Student: The target is a GeoRSP system PqqD family protein from Desulfuromonadia: MKKVFRNPDVMWREEEDSLLEASAGLEKGNDVTEVGTSLLFSDGIMITLNLMGTEIWKICDGRTVEEIIDSLLADFEVERAVLSQDVHSFLQDLEQKGFIFYG

The starting binder is a nanobody: QVQLQESGGGLVQAGGSLRLSCAASERLSSFDEMGWYRQAPGKEREFVATIRRGGTIKYADSVKGRFTISRDNAKNTVYLQMNSLKPEDTAVYYCAAIRTGYRGNTTYWGQGTQVTVSS

Backbone model:
Amino acid sequence: MKKVFRNPDVMWREEEDSLLEASAGLEKGNDVTEVGTSLLFSDGIMITLNLMGTEIWKICDGRTVEEIIDSLLADFEVERAVLSQDVHSFLQDLEQKGFIFYG
Amino acid sequence: QVQLQESGGGLVQAGGSLRLSCAASERLSSFDEMGWYRQAPGKEREFVATIRRGGTIKYADSVKGRFTISRDNAKNTVYLQMNSLKPEDTAVYYCAAIRTGYRGNTTYWGQGTQVTVSS
């Protein structure tokens, strides 16, 4: 039962124009994987996240990994097994870089 | 932790040449792209040149024909050969390494090296 927290020392912002672009593209059925919608900064590392990456990052607010997956399944048409693997891999990467921590 | 260390900056007269080096703490093949950016006083950081893992190279229009990016995989080093330098090339030059991912990209930055071109 691991809870997921954003590291409060990470500076970040959403890119509003890019968010609008990605959301509009997704509504048209376009692949928006390469559209960056947020920027994260820590210790000489910059991460540019796409729409899904930004959504995951934003809900690292003390909820569990399973609660993150449940929330995403409510909003996206994707199989649970595929999403679960993606979320775990993404969170592990962020944790290794010091952007999140588990509690 | 990925670390990038630039060297080779300095003061040079217009028309001169400099070669910048960027030594990476990991194999260059661990990155999808590496390159050079620069930032002049009072300006935004701007793209100069990149080289992709597969060898594709891209240059900013302002440096085409004068600058050459290259790499030495055995030394984990990327180079920027700068010829026919102009005062407008004066800037802090930063090495960047980019690792792409499904949910986003990670960019690692060096500390920068000053290039000053006098008339």

Where do they meet?

Tutor: Numbering runs sequentially along each chain, without an antibody scheme. The binder's CDR3 loop and adjoining framework Trp109 lie along target residues Gly44 to Asn50, mostly a strand, making backbone hydrogen bonds. The loop's side chains also reach target helices bearing Met52, Gly53, Asp86, Phe90 and Lys97. All structures and binding changes here are computed, not measured.

Student: In the binder, Tyr102 touches target Thr33 and Asp86, while Arg103 meets Met52, Gly53 and Phe90 and forms a salt bridge with Asp86. Both hydrogen-bond to target Asn50 through their backbones. What is the predicted effect of Y102K+R103T?

Tutor: Reduced binding, so the start remains the current lead. The candidate has no reliable pose. Losing arginine's packing and charge may matter, but the two mutations cannot be separated here.

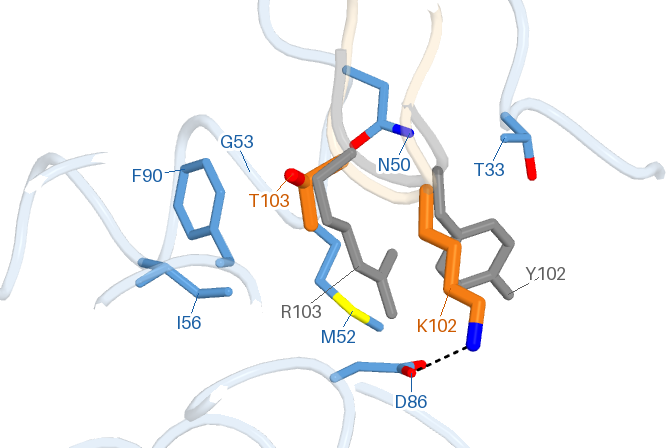
Y102K+R103T is shown with old side chains in gray, new ones in orange and target residues, including Thr33, Asp86 and Phe90, in blue. Throughout, dashed lines are the polar contacts of just the one model drawn; the discussion ignores those that don't recur across predictions.

Student: Binder Asn105 pairs its backbone with target Thr48. Does N105L tighten or loosen the modelled complex?

Tutor: It loosens it, leaving no trustworthy pose. A backbone contact alone doesn't explain that; perhaps a small polar side chain supports the loop's shape better than leucine.

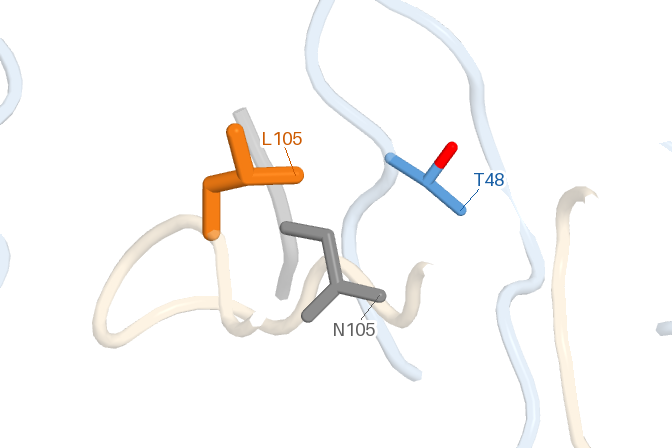
N105L is shown beside target Thr48.

Student: Binder Thr100 has no steady target contact. Is T100R predicted to improve on the current lead?

Tutor: Yes, and it carries forward. Arg100 forms a salt bridge with target Glu34. The long, positive side chain probably helps by reaching an acid that threonine cannot.

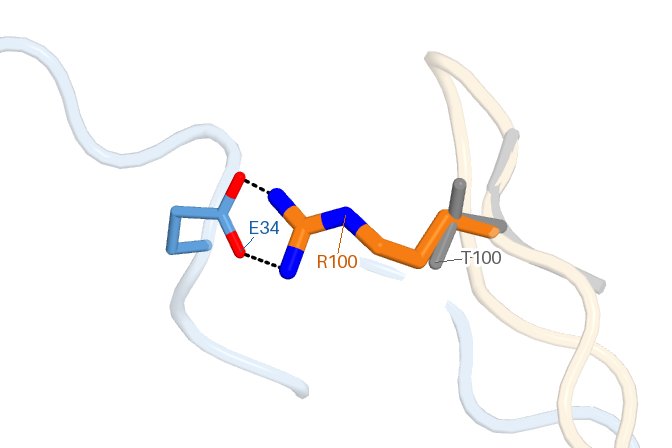
T100R is shown with target Glu34.

Student: Binder Tyr102 rests against target Thr33 and Asp86, while Thr106 touches target Ile47 and hydrogen-bonds to Lys97. Sum up what Y102F+T106V does.

Tutor: Predicted binding falls sharply, and no dependable pose emerges. Each mutation removes a hydroxyl. Valine's inability to make the Lys97 bond is a plausible cause, though neither change is isolated.

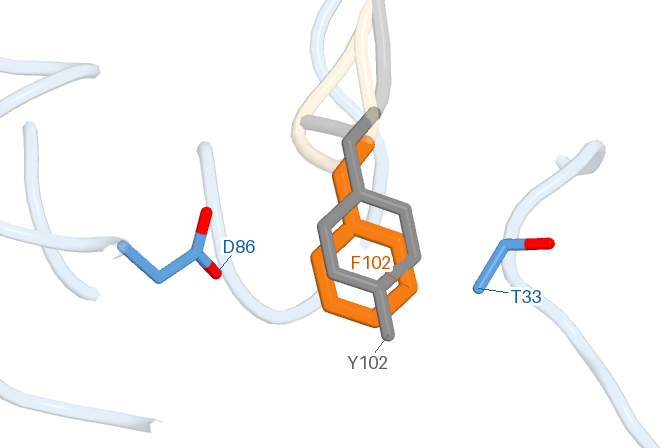
Y102F is shown with target Thr33 and Asp86.

Student: Binder Gly104 only grazes target Thr48, Leu49 and Asn50. Is the modelled complex tighter or looser with G104R?

Tutor: Much looser, with no convincing placement of the binder. Arginine may crowd the site or disfavor a backbone bend that glycine adopts easily.

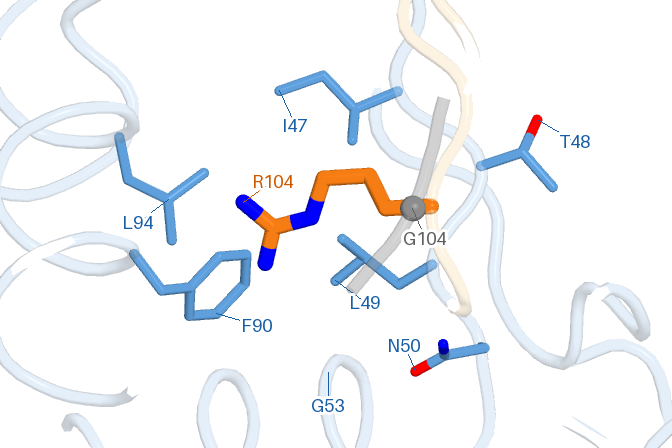
G104R is laid onto the earlier design's pose, near target Ile47, Leu49 and Phe90.

Student: Binder Arg103 lies against target Met52, Gly53 and Phe90 and pairs with the charge of Asp86. Should we expect R103Y to beat the current lead?

Tutor: Yes, it is a predicted improvement and becomes the current lead. Tyr103 keeps that packing and the backbone bond to target Asn50, and adds packing against Ile56 and Asp86. The salt bridge goes, as does binder Tyr102's contact with Asp86. An aromatic ring apparently fills this largely nonpolar pocket well enough to outweigh both losses.

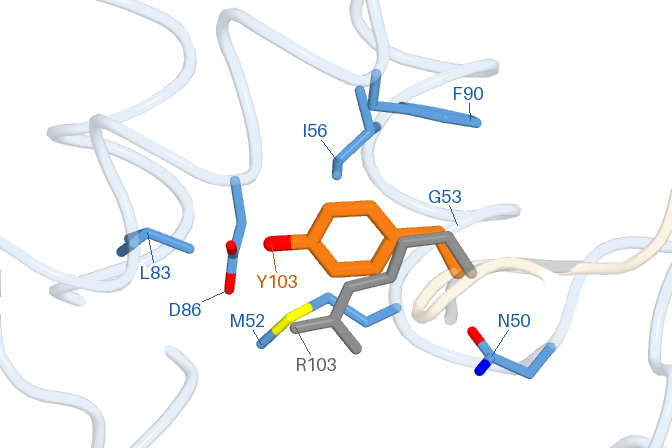
R103Y is shown among target Met52, Gly53, Ile56, Asp86 and Phe90.

Student: Binder Thr106 contacts target Ile47 and Lys97, and Tyr108 leans on target Ile45. What follows from T106A+Y108L?

Tutor: Weaker predicted binding. Ala106 only skims target Ile45 through Ile47 and Lys97, without the hydrogen bond, and Leu108 hardly reaches target Gly44 and Ile45. The smaller side chains probably cover the strand poorly, though their shares of the loss are unknown.

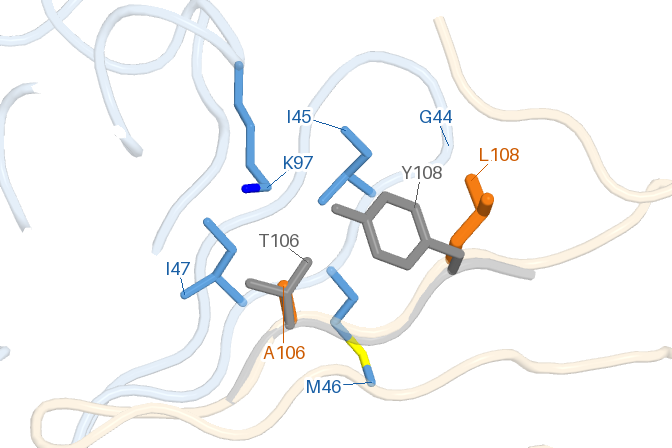
T106A+Y108L is shown with target Ile45, Ile47 and Lys97.

Student: Binder Tyr102 now retains only its backbone bond to target Asn50. Does Y102K tighten or loosen the computed complex?

Tutor: It tightens it, and the mutation is kept. Lys102 preserves that bond, lies against target Asp86 and forms a salt bridge with it, plausibly restoring the charge pairing lost with binder Arg103. This casts suspicion on threonine in Y102K+R103T, although the surrounding sequence differs.

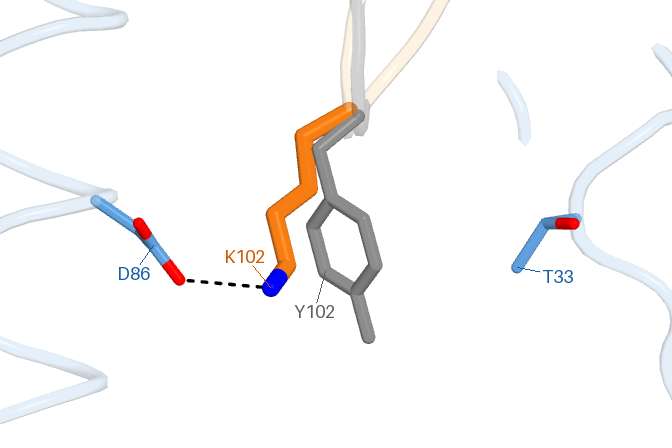
Y102K is shown with target Thr33 and Asp86.

Student: With binder Thr106 on target Ile47 and Lys97, and Tyr108 on target Ile45, is T106L+Y108P a predicted improvement?

Tutor: No, a large step backward. Leu106 meets target Phe90 and Asp93 instead, and Pro108 touches target Ile45 and Lys97. Binder Arg45 and Arg100 gain packing against target Met46 and Glu34, respectively. However, binder Thr107 loses its backbone bond and packing with Met46, and Trp109 loses its backbone bond to target Gly44. Proline fits strands poorly and may disrupt this pairing, though leucine could contribute.

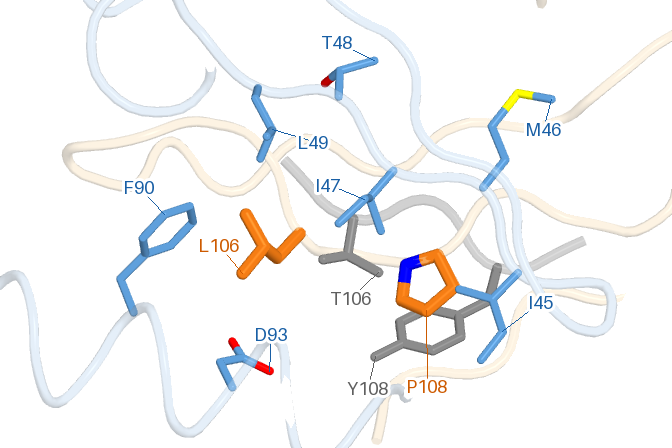
T106L+Y108P is shown with target Ile45, Met46, Phe90 and Asp93.

Student: Binder Tyr103 now sits among target Met52, Gly53, Ile56, Asp86, Val87 and Phe90, while Gly104 brushes the strand. How does Y103T+G104Q affect binding?

Tutor: The model predicts a large reduction. Thr103 keeps the backbone bond but loses target Ile56, Asp86 and Val87. Gln104 gains contact with target Ile47 and Phe90 and a hydrogen bond to Asp93. Those additions may be outweighed by an underfilled pocket, a strained loop or both.

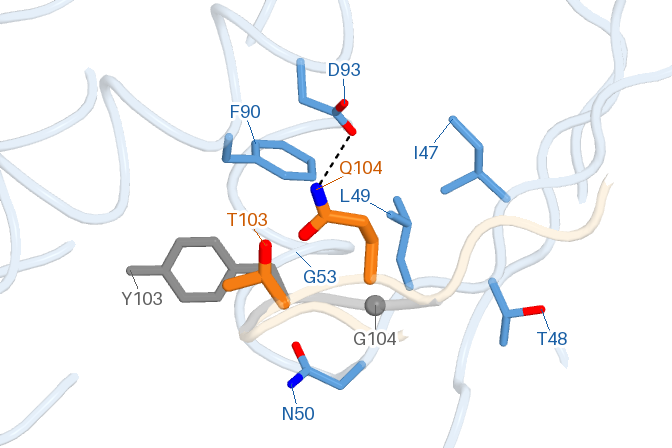
Y103T+G104Q is shown with target Ile47, Gly53, Phe90 and Asp93.

Student: Take binder Tyr103 alone, in that same pocket. Does Y103I make the modelled complex tighter or looser?

Tutor: Looser. Ile103 holds the backbone bond to target Asn50 and touches Met52, Ile56, Asp86 and Phe90, but loses Gly53 and Val87. Being hydrophobic seems insufficient without tyrosine's reach and flat shape.

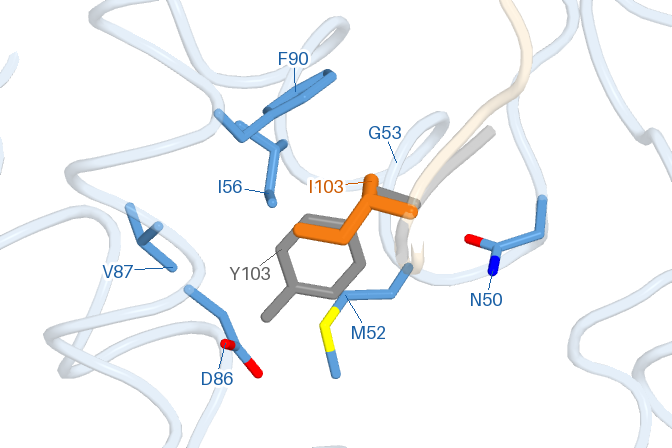
Y103I is shown among target Met52, Gly53, Ile56, Val87 and Phe90.

Student: Binder Asn105 still bonds to target Thr48 through the backbone. Is N105D expected to improve on the current lead?

Tutor: No, they are roughly equal, so asparagine stays. Asp105 makes the same bond. Together with N105L, this suggests that a small polar side chain matters more here than whether it is neutral or negative.

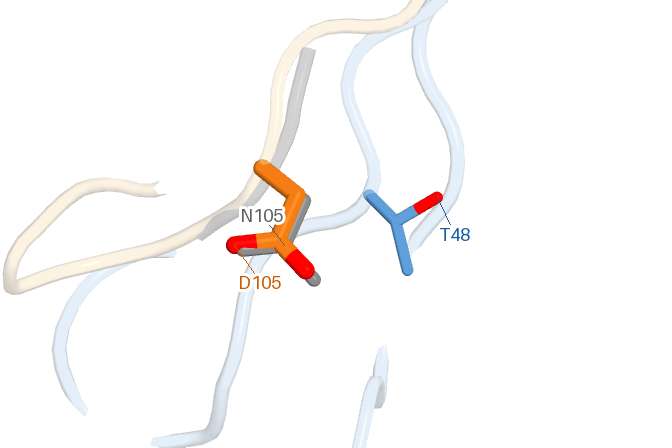
N105D is shown beside target Thr48.

Student: Binder Thr106 touches target Ile47 and bonds to Lys97; Thr107 packs against target Met46 and pairs with its backbone. What is the consequence of T106F+T107I?

Tutor: Reduced predicted binding. Phe106 contacts target Ile47, Leu94 and Lys97 but lacks the hydrogen bond, while Ile107 keeps both Met46 interactions. Extra packing may not repay the lost bond, although a cost from Ile107 cannot be excluded.

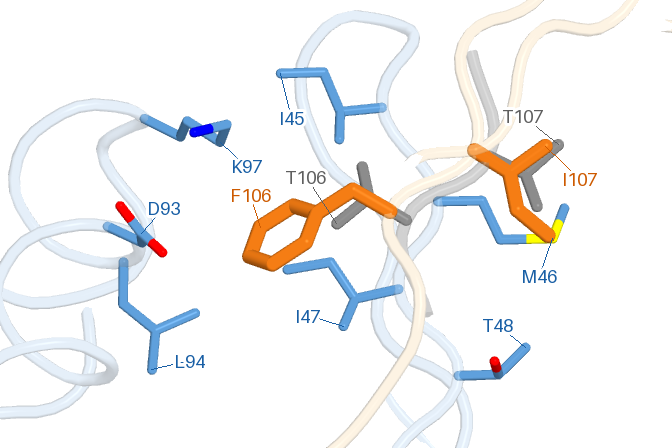
T106F+T107I is shown with target Met46, Ile47, Leu94 and Lys97.

Student: Binder Tyr103 occupies the pocket by target Phe90, and Tyr108 covers target Ile45. Does Y103T+Y108F tighten or loosen the predicted complex?

Tutor: It loosens it greatly, and the pose is too uncertain to read. Every candidate containing Thr103 fares worse, which points toward poor pocket filling, but each also carries another mutation.

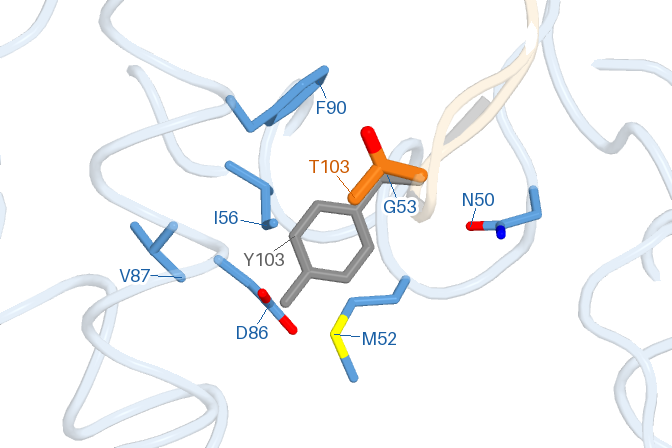
Y103T is shown among target Met52, Ile56, Asp86, Val87 and Phe90.

Student: Binder Gly104 makes only glancing contact with target Thr48 through Asn50. Is G104N a predicted gain?

Tutor: No, a step backward. Asn104 does pack against target Ile47 and Phe90, so the contacts don't explain the loss. As with arginine, and possibly glutamine, a side chain here may compromise the loop's fit.

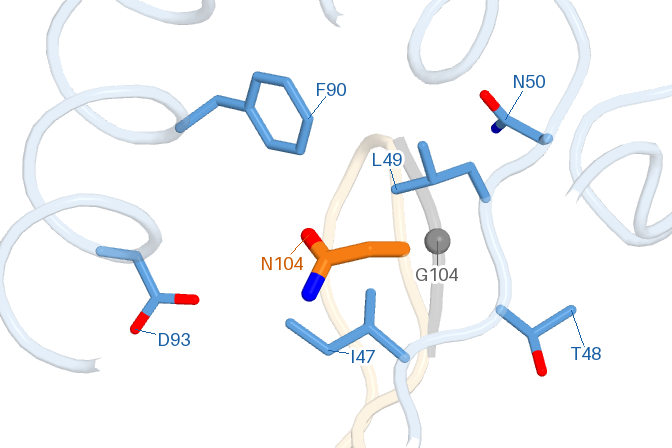
G104N is shown with target Ile47, Phe90 and Asp93.

Student: Neither binder Arg52, in CDR2, nor Ile98, in CDR3, contacts the target consistently. Sum up the effect of R52S+I98L.

Tutor: Enhanced predicted binding, and both mutations carry forward. Neither Ser52 nor Leu98 makes a steady contact, so the interface offers no explanation. An indirect effect on loop shape is possible, from either or both.

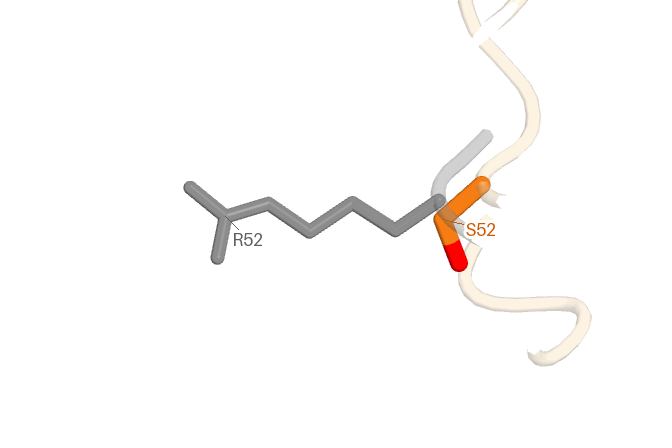
R52S is shown with no target residue close enough to draw.

Student: Which candidate ranks best overall?

Tutor: The one combining R52S+I98L+T100R+Y102K+R103Y: QVQLQESGGGLVQAGGSLRLSCAASERLSSFDEMGWYRQAPGKEREFVATISRGGTIKYADSVKGRFTISRDNAKNTVYLQMNSLKPEDTAVYYCAALRRGKYGNTTYWGQGTQVTVSS

Its predicted binding is far better than the start's, with moderate confidence in the modelled interface.

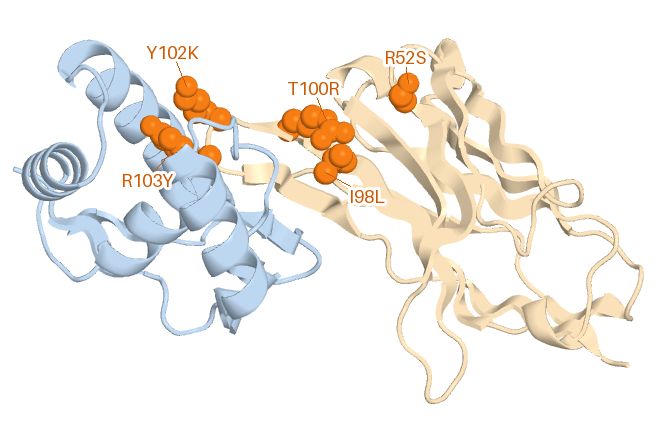
The whole final complex is shown with the target pale blue, the binder pale orange and side chains that differ from the start as orange spheres.

Student: What does this target want from a binder?

Tutor: The predictions favor an extended backbone in which binder residues 103, 105, 107 and 109 pair with target Asn50, Thr48, Met46 and Gly44, respectively. On that frame, they favor tyrosine at 103 to fill the pocket between the helices, and positive side chains at 100 and 102 for target Glu34 and Asp86.

They also favor keeping glycine at 104 and asparagine or aspartate at 105. Binder Thr106, bonding to target Lys97, and Tyr108, covering target Ile45, look worth preserving, though that evidence comes from paired mutations. The changes to avoid appear to be smaller residues at 103, side chains at 104, leucine at 105, loss of the hydroxyl at 106 and proline within the paired strand.